# Fitting a minibinder to an oxidoreductase's helix and loops

A phenylalanine sat at the end of a row of oily side chains on the target, a PPOX class F420-dependent oxidoreductase from the Terrabacteria group. That row ran along a helix, beside strands and loops bearing aromatic and charged residues. An 82-residue minibinder was varied against this site, one change at a time. All structures and outcomes here were computed predictions, with nothing measured at the bench.

Target sequence: MSAPTFRSLGDEAFVSLTTFRRSGEPVSTPVWIAPDGDALAVRTTAATGKVKRLRNSSRAQLRPSTRSGKVDPAVEPVEVVAEVLMDPAELQRLTPNFVRKYGVQYRIFMLIERLFANKQRQVVVLHIKPASPTAG

Starting binder: SLAEKFLKLFEKLIRIFEENAGDIKLAERKVMKILKGMSPKRLKLFTLFLMMNPWPKNAIDGVGYDEDSDESIEAYFRKVAQ

A model of the two together, with the target as the first chain:
């Protein structure tokens, strides 16, 4: 079948999000992803390594993945830019998108997350757009 | 086994939402009552079990699993279960 496109990743149950250490070393984790108009959105918490890495460099890569994070090595990654949005209103705006895509599992996830939340824990949105075109 | 008990619990939570599809707030209250009734250790183990199976492993930070480490989530689960 055809290679993944930026738009088609919004339909994948899971994607592998690759972010980069300052050294350039890639780190990949499976994430839930949802469409946000012409963009994509990932929800995560601010105190994770992926957010720290994205604050250093907004460059990222996406691939379709299994639930456990396995990817087909023959699939070329989609190059993206991921901006961390700290405003709680962005999470609220996007919650219906995640509920529509993931249904009951997402609702159970949100309830469990509330039980582990503390006052300093913060959920953020990664706003994802295609990387700027390059020659090659 | 503990994994079988957790799978049955997960299925029960799903069924509560299915049976109460017309009243999401009621479904949420019923599920939350069950989750709050669990000991902190059992809730942590249940959450780690779910992270191994139905959703991405970095979805719940509060369980103490370091997804940047070399330790598998299964190894961490067993350590917590001791």
């Amino acid at each position: 079948m055809s290679a993944p496109t930026f738009r088609s990743l919004g339909d994948e149950a899971f994607v592998s999000l690759t972010t980069f250490r300052r050294s350039g070393e890639p780190v990949s984790t499976p994430v839930w992803i949802a469409p946000d108009g012409d963009a994509l959105a990932v929800r995560t918490t601010a105190a994770t390594g992926k957010v720290k890495r994205l604050r250093n460099s907004s460059r990222a890569q996406l691939r379709p993945s299994t639930r456990s994070g396995k990817v087909d090595p023959a699939v070329e990654p989609v190059e993206v830019v991921a901006e961390v949005l700290m405003d709680p209103a962005e999470l609220q705006r996007l919650t219906p998108n995640f509920v529509r895509k993931y249904g009951v599992q997402y609702r159970i996830f949100m309830l469990i997350e509330r039980l582990f939340a503390n006052k300093q824990r913060q959920v953020v949105v990664l706003h994802i757009k295609p990387a700027s075109p390059t020659a090659g | 086994s503990l994994a079988e008990k957790f799978l049955k619990l997960f299925e029960k939570l799903i069924r509560i939402f299915e049976e109460n599809a017309g009243d999401i707030k009621l479904a949420e209250r019923k599920v939350m009552k069950i989750l709050k009734g669990m000991s902190p250790k059992r809730l942590k183990l249940f959450t780690l079990f779910l992270m191994m199976n139905p959703w991405p492993k970095n979805a719940i930070d509060g369980v103490g699993y370091d997804e940047d480490s070399d330790e598998s989530i299964e190894a961490y689960f067993r350590k917590v279960a001791q």

In the starting model, the binder's first three helices gathered around the target helix from V104 to F116, the phenylalanine in question. A long binder loop reached across to target residues including W32, K50 and R53. Each mutant was built from, and compared with, the best design up to that point, called the working design.

## The third helix and the loop beyond it

T47A shortened a threonine in the binder's third helix that lay against target I112 and F116. In predicted binding, the mutant far outperformed the starting design, and it became the working design. Alanine kept only the F116 contact, while binder K44 reached target F116 and binder E67 met target T29. A small, nonpolar side chain probably let the helix settle more comfortably against the aromatic ring.

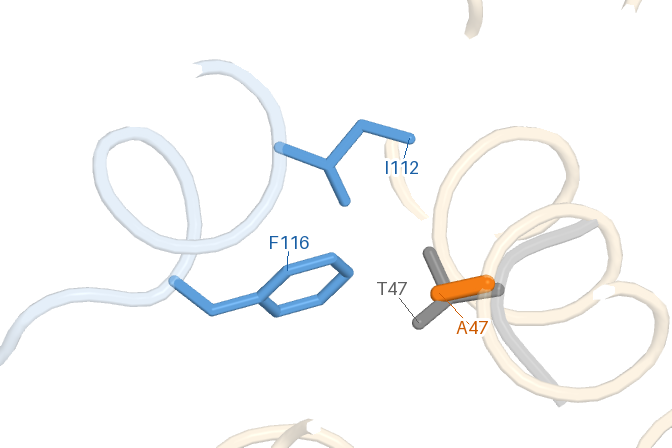
T47A beside target I112 and F116, with the old side chain in gray, the new one in orange and target residues in blue. The close-ups each come from a single predicted structure, whose polar contacts are dashed; the description keeps to bonds found in a majority of the models.

V63F put a ring in place of a binder loop valine that touched target F116. The prediction was a large regression, so valine stayed. The phenylalanine spread across target F109, I112, E113 and F116, but binder I14, F17 and A47 lost contacts along the same helix. Despite some gains elsewhere, the added bulk may have unsettled the binder's overall fit.

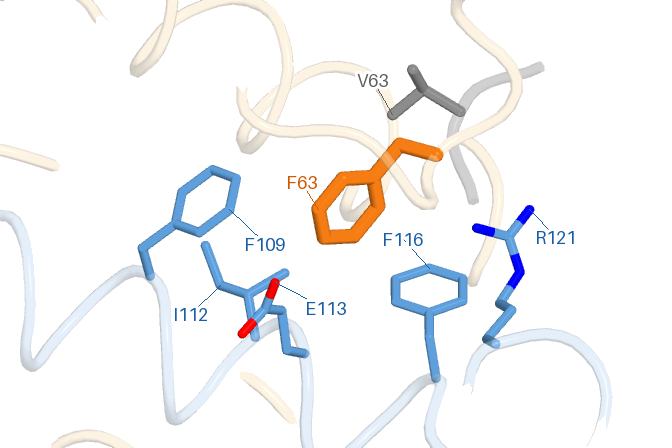
V63F with target F109, I112, E113, F116 and R121.

W55F changed a binder loop tryptophan that nestled among target W32, I108, F109 and I112 and hydrogen-bonded to Q105. Grafting it onto the working design greatly loosened the modelled grip, and it was dropped. The binder shifted position, leaving the phenylalanine just grazing target F14, R67 and Q105. A smaller ring with no hydrogen-bond donor apparently could not hold the tryptophan's place.

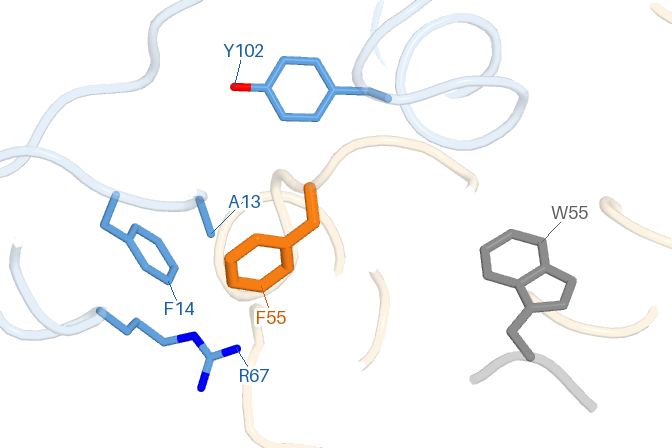
W55F, with the old binder laid onto the new pose, near target A13, F14, R67 and Y102.

L43F enlarged a leucine in the binder's third helix that rested on target L115 and F116. The computed verdict was strongly unfavorable, and leucine remained. The ring added a contact with target I112, but binder W55 lost touch with target I108 and I112, and its hydrogen bond to Q105 became a simple contact. Bulk here may have disturbed the tryptophan's seating.

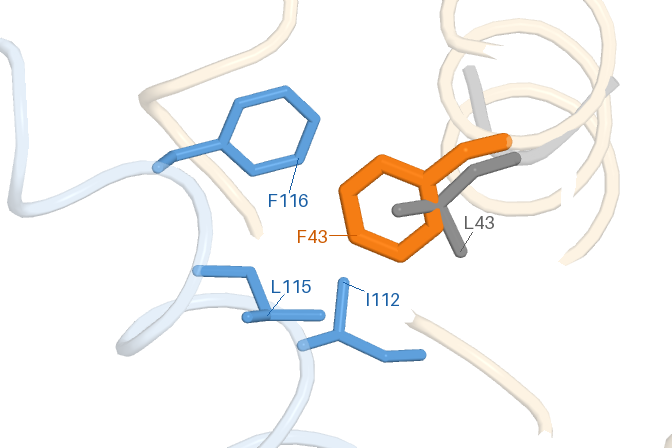
L43F with target I112, L115 and F116.

P54Y replaced the proline at the end of the binder's third helix, whose backbone hydrogen-bonded to target R67. This mutant's predicted binding far outperformed the working design's, and the change was carried forward alongside T47A. Tyrosine only brushed target F14, R67 and Q105, which hardly explained so large a gain. Elsewhere, binder A59 met target W32, and binder E67 gained a contact with target T48 and a hydrogen bond to the K50 backbone. Removing proline's constraint may have let the following loop lie better.

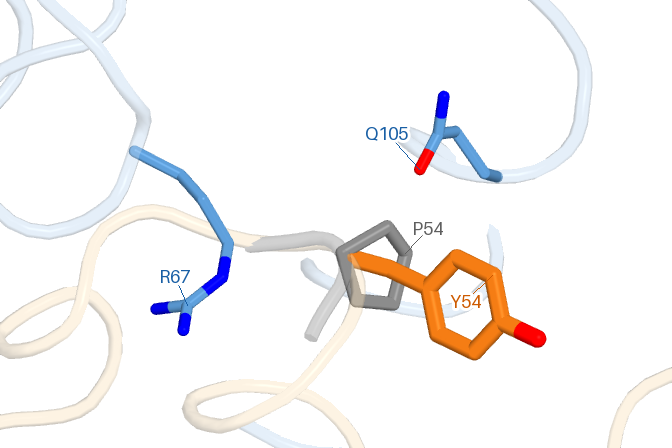
P54Y with target R67 and Q105.

## The second helix and the middle of the loop

L35F altered a leucine in the binder's second helix that leaned on target I112 and L115. Modelled binding showed essentially no change, so the working design kept leucine. Phenylalanine touched the same residues, while binder K36 and A47 lost their contacts with target L115 and F116, respectively. The ring seemed to offer this oily patch little that leucine had not.

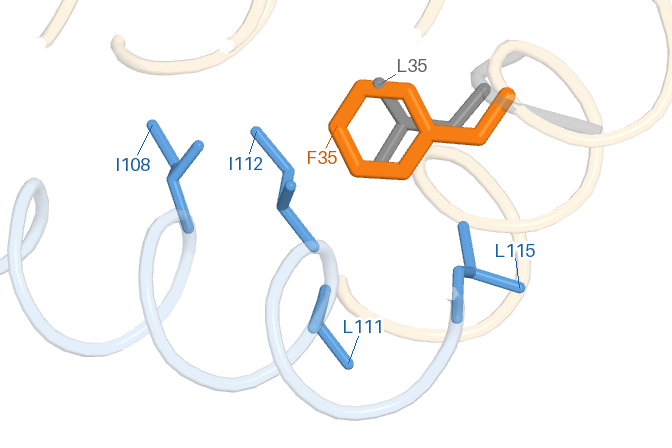
L35F with target I108, L111, I112 and L115.

N58D gave a negative charge to a binder loop position that hydrogen-bonded to the backbone of target P30. Adding it left the predicted grip about the same, and it was not kept. Aspartate formed a salt bridge with target K50 instead, while binder K57 parted from target R67 and S68, and binder A59 from target W32. The gain and losses may have cancelled.

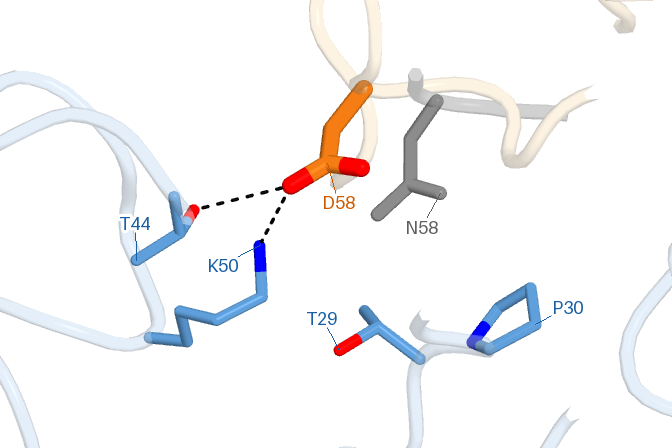
N58D with target T29, P30, T44 and K50.

A59M lengthened a binder loop alanine that touched target W32 and F109. The verdict on predicted binding was neutral, and alanine stayed. Methionine met the same rings, with minor contact changes nearby in the loop. There appeared to be room for a longer side chain but little reward for one.

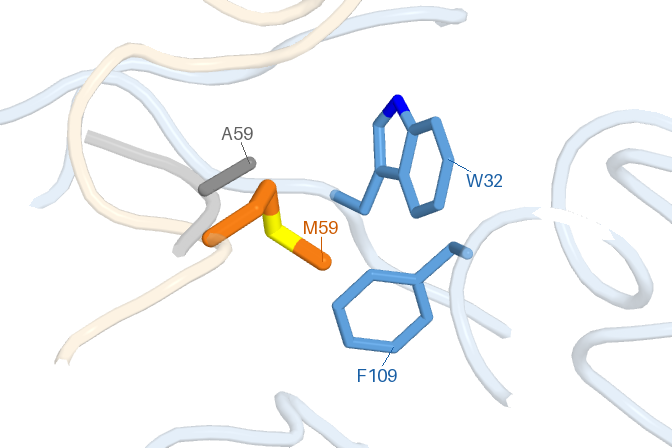
A59M with target W32 and F109.

L35Y returned to the binder leucine beside target I112 and L115. Its computed binding paralleled that of the working design, which stayed as it was. Tyrosine added target L111 and a hydrogen bond to the I108 backbone, while other contacts came and went. As with phenylalanine, covering the oily surface seemed sufficient, and the extra hydrogen bond brought no evident benefit.

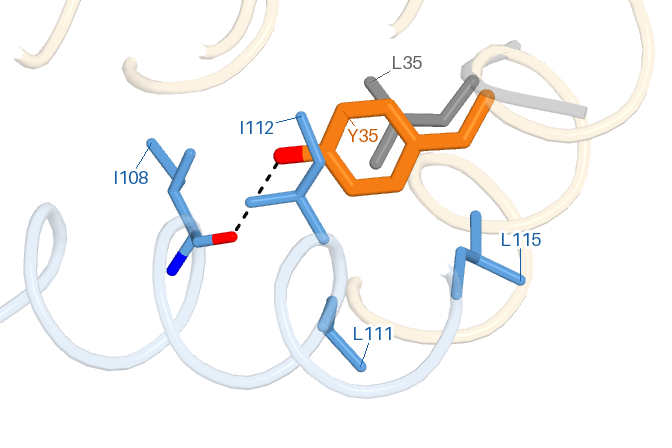
L35Y with target I108, L111, I112 and L115.

## Around the target's aromatic residues and R121

W55L put a branched aliphatic side chain where the binder's tryptophan spanned target W32, Q105, I108, F109 and I112. Predicted binding regressed, and tryptophan was retained. Leucine reached only W32 and F109, with no bond to Q105, and binder K57 and A59 lost contacts too. Oiliness alone was apparently no substitute for the indole's reach and hydrogen bond.

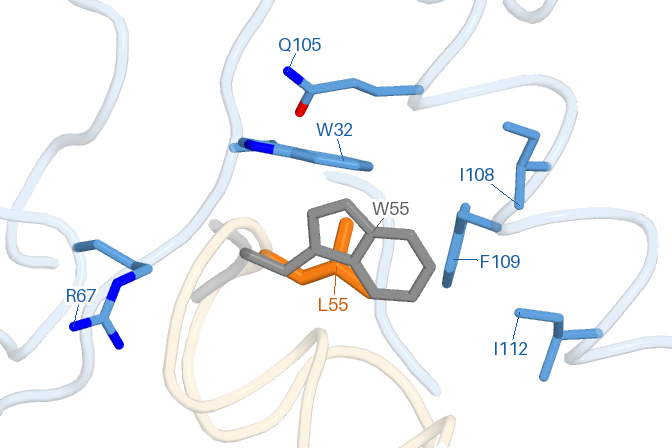
W55L with target W32, R67, Q105, I108, F109 and I112.

I60L moved the branch point of a binder loop residue lying against target F109, I112, E113 and F116. The swap left the modelled grip much as before and was set aside. Leucine kept E113 and F116, while binder W55 lost its contacts with target I108 and I112. Those losses did not explain the even result, and they cautioned against blaming L43F's outcome on the same lost packing alone.

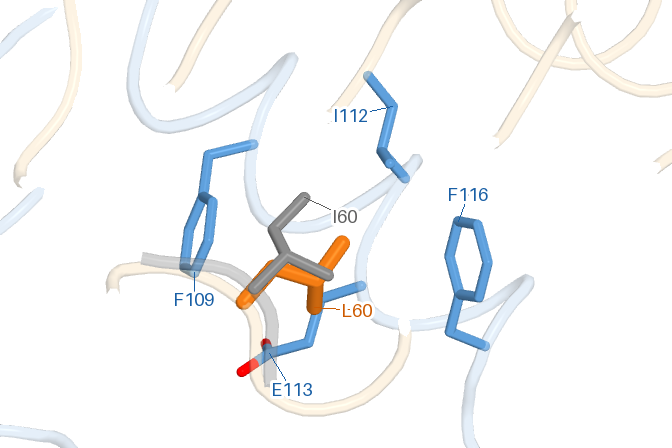
I60L with target F109, I112, E113 and F116.

D61G removed a binder loop side chain that touched target T45 and formed a salt bridge with R121. The computed verdict was neutral, so aspartate stayed. Glycine hydrogen-bonded to target R121 through its backbone, while binder K57 and E67 each gave up hydrogen bonding to the target's backbone. The salt bridge looked dispensable, though the new bond could have compensated.

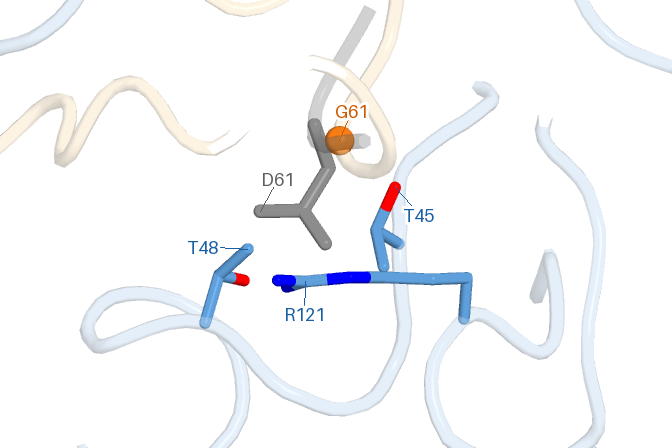
D61G with target T45, T48 and R121.

L43V shortened the binder leucine next to target L115 and F116. In predicted binding the mutant ran level with the working design, and it was not adopted. Valine touched only F116, which binder A47 no longer reached. Set beside L43F, this suggested that the position tolerated shrinking far more readily than growing.

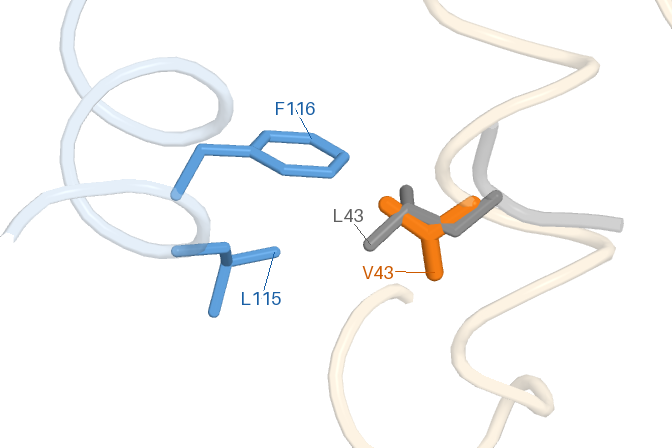
L43V with target L115 and F116.

W55Q placed an amide where the binder's tryptophan bonded to target Q105 and lay among W32, I108, F109 and I112. The result was a large predicted regression, and the change was discarded. Glutamine kept W32 and F109 but made no bond to Q105, and binder M51 and K57 lost their backbone bonds to target R67. All three replacements pointed to a need for tryptophan's combination of a broad ring and a well-placed donor.

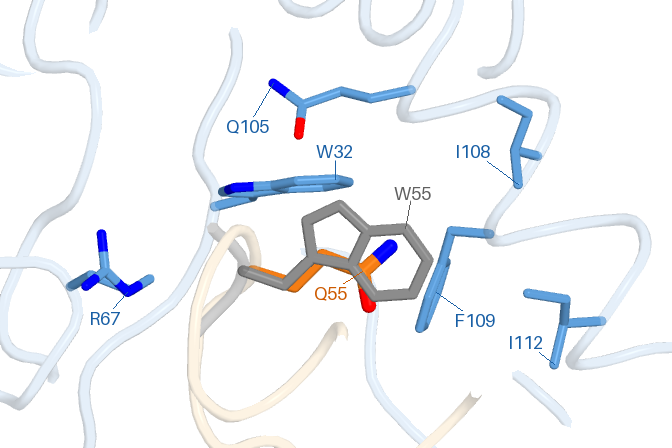
W55Q with target W32, R67, Q105, I108, F109 and I112.

D61A trimmed the binder aspartate that met target T45 and paired with R121. It left the expected grip about unchanged and was not carried forward. Alanine held the T45 contact and lost the salt bridge, with no replacement. Together with glycine, it implied that this charge pair contributed little, as is common when water competes for the charges.

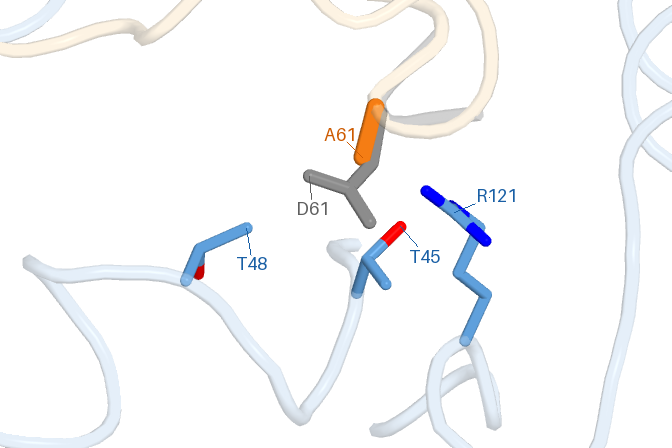
D61A with target T45, T48 and R121.

## The target's R67 loop and helix flank

M52K introduced a positive charge in the binder's third helix, at a methionine whose backbone bonded to target R67. The modelled binding verdict was neutral, and methionine remained. Lysine preserved the bond, although binder F10 lost touch with target Q105 and binder A59 with target W32. An interaction made through the backbone presumably depended little on the side chain.

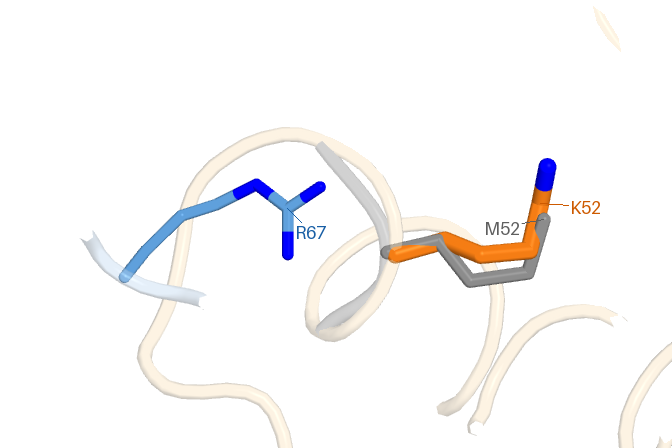
M52K with target R67.

K57H replaced a binder loop lysine that touched target P30 and S68 and shared a backbone-to-backbone hydrogen bond with R67. Predicted binding paralleled the working design's, so lysine stayed. Histidine retained that bond and the S68 contact, and rested against R67 in place of P30. Here too, the side chain's identity seemed secondary.

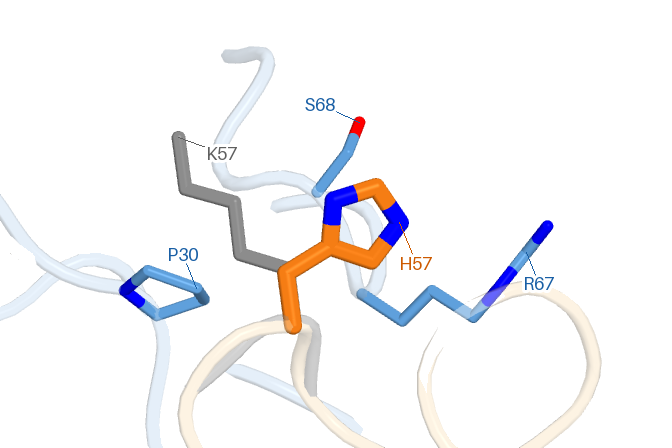
K57H with target P30, R67 and S68.

M32L changed a methionine in the binder's second helix that lay along target L111, R114 and L115. Computed binding registered no real change, and the mutant was set aside. Leucine gave up R114, and binder A47 lost target F116. Continued cover of the target's leucines was probably enough.

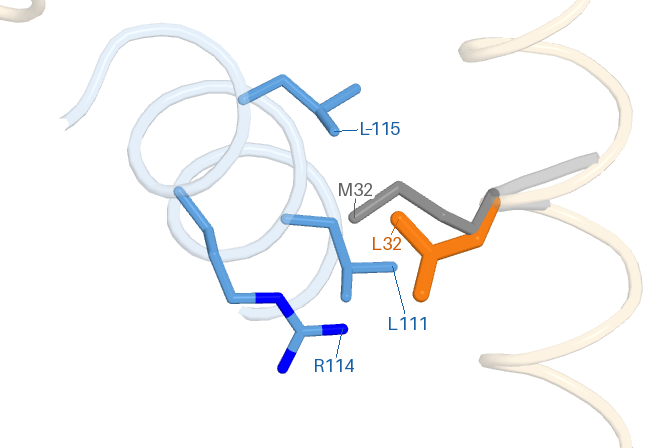
M32L with target L111, R114 and L115.

## The whole interface

The best design overall was T47A/P54Y. It was predicted to bind far better than the start, and its interface was modelled with confidence.

Final binder: SLAEKFLKLFEKLIRIFEENAGDIKLAERKVMKILKGMSPKRLKLFALFLMMNYWPKNAIDGVGYDEDSDESIEAYFRKVAQ

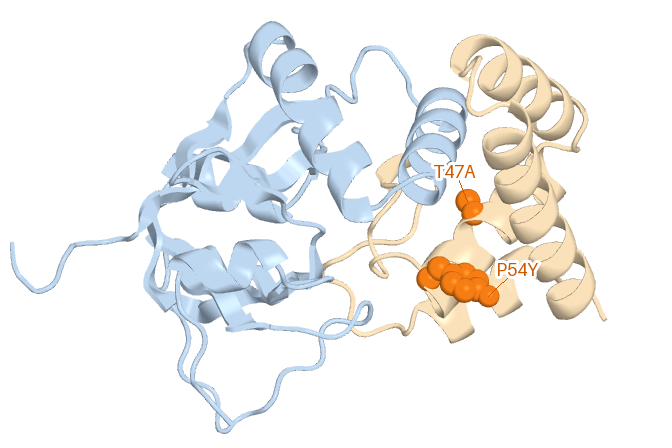
The final complex, with the target in pale blue, the binder in pale orange and the side chains changed by T47A/P54Y as orange spheres.

The predictions favored a binder that covered the target's oily helix with nonpolar side chains, including binder F10, F17, M32, L35 and I60, although the first helix was never varied. Above all, they favored tryptophan at binder position 55, spanning target W32 and the helix while bonding to Q105. Near target F116, they preferred alanine to threonine at binder position 47, leucine or valine to phenylalanine at 43, and valine to phenylalanine at 63. Tyrosine beat proline at binder position 54, possibly through the shape of the loop.

Binder positions 32, 35, 59 and 60 accepted the other largely hydrophobic side chains tried, and charge changes at 52, 57, 58 and 61 made little predicted difference. What the predictions argued against was replacing binder W55, or putting a bulky ring at 43 or 63, even when that ring touched more of the target.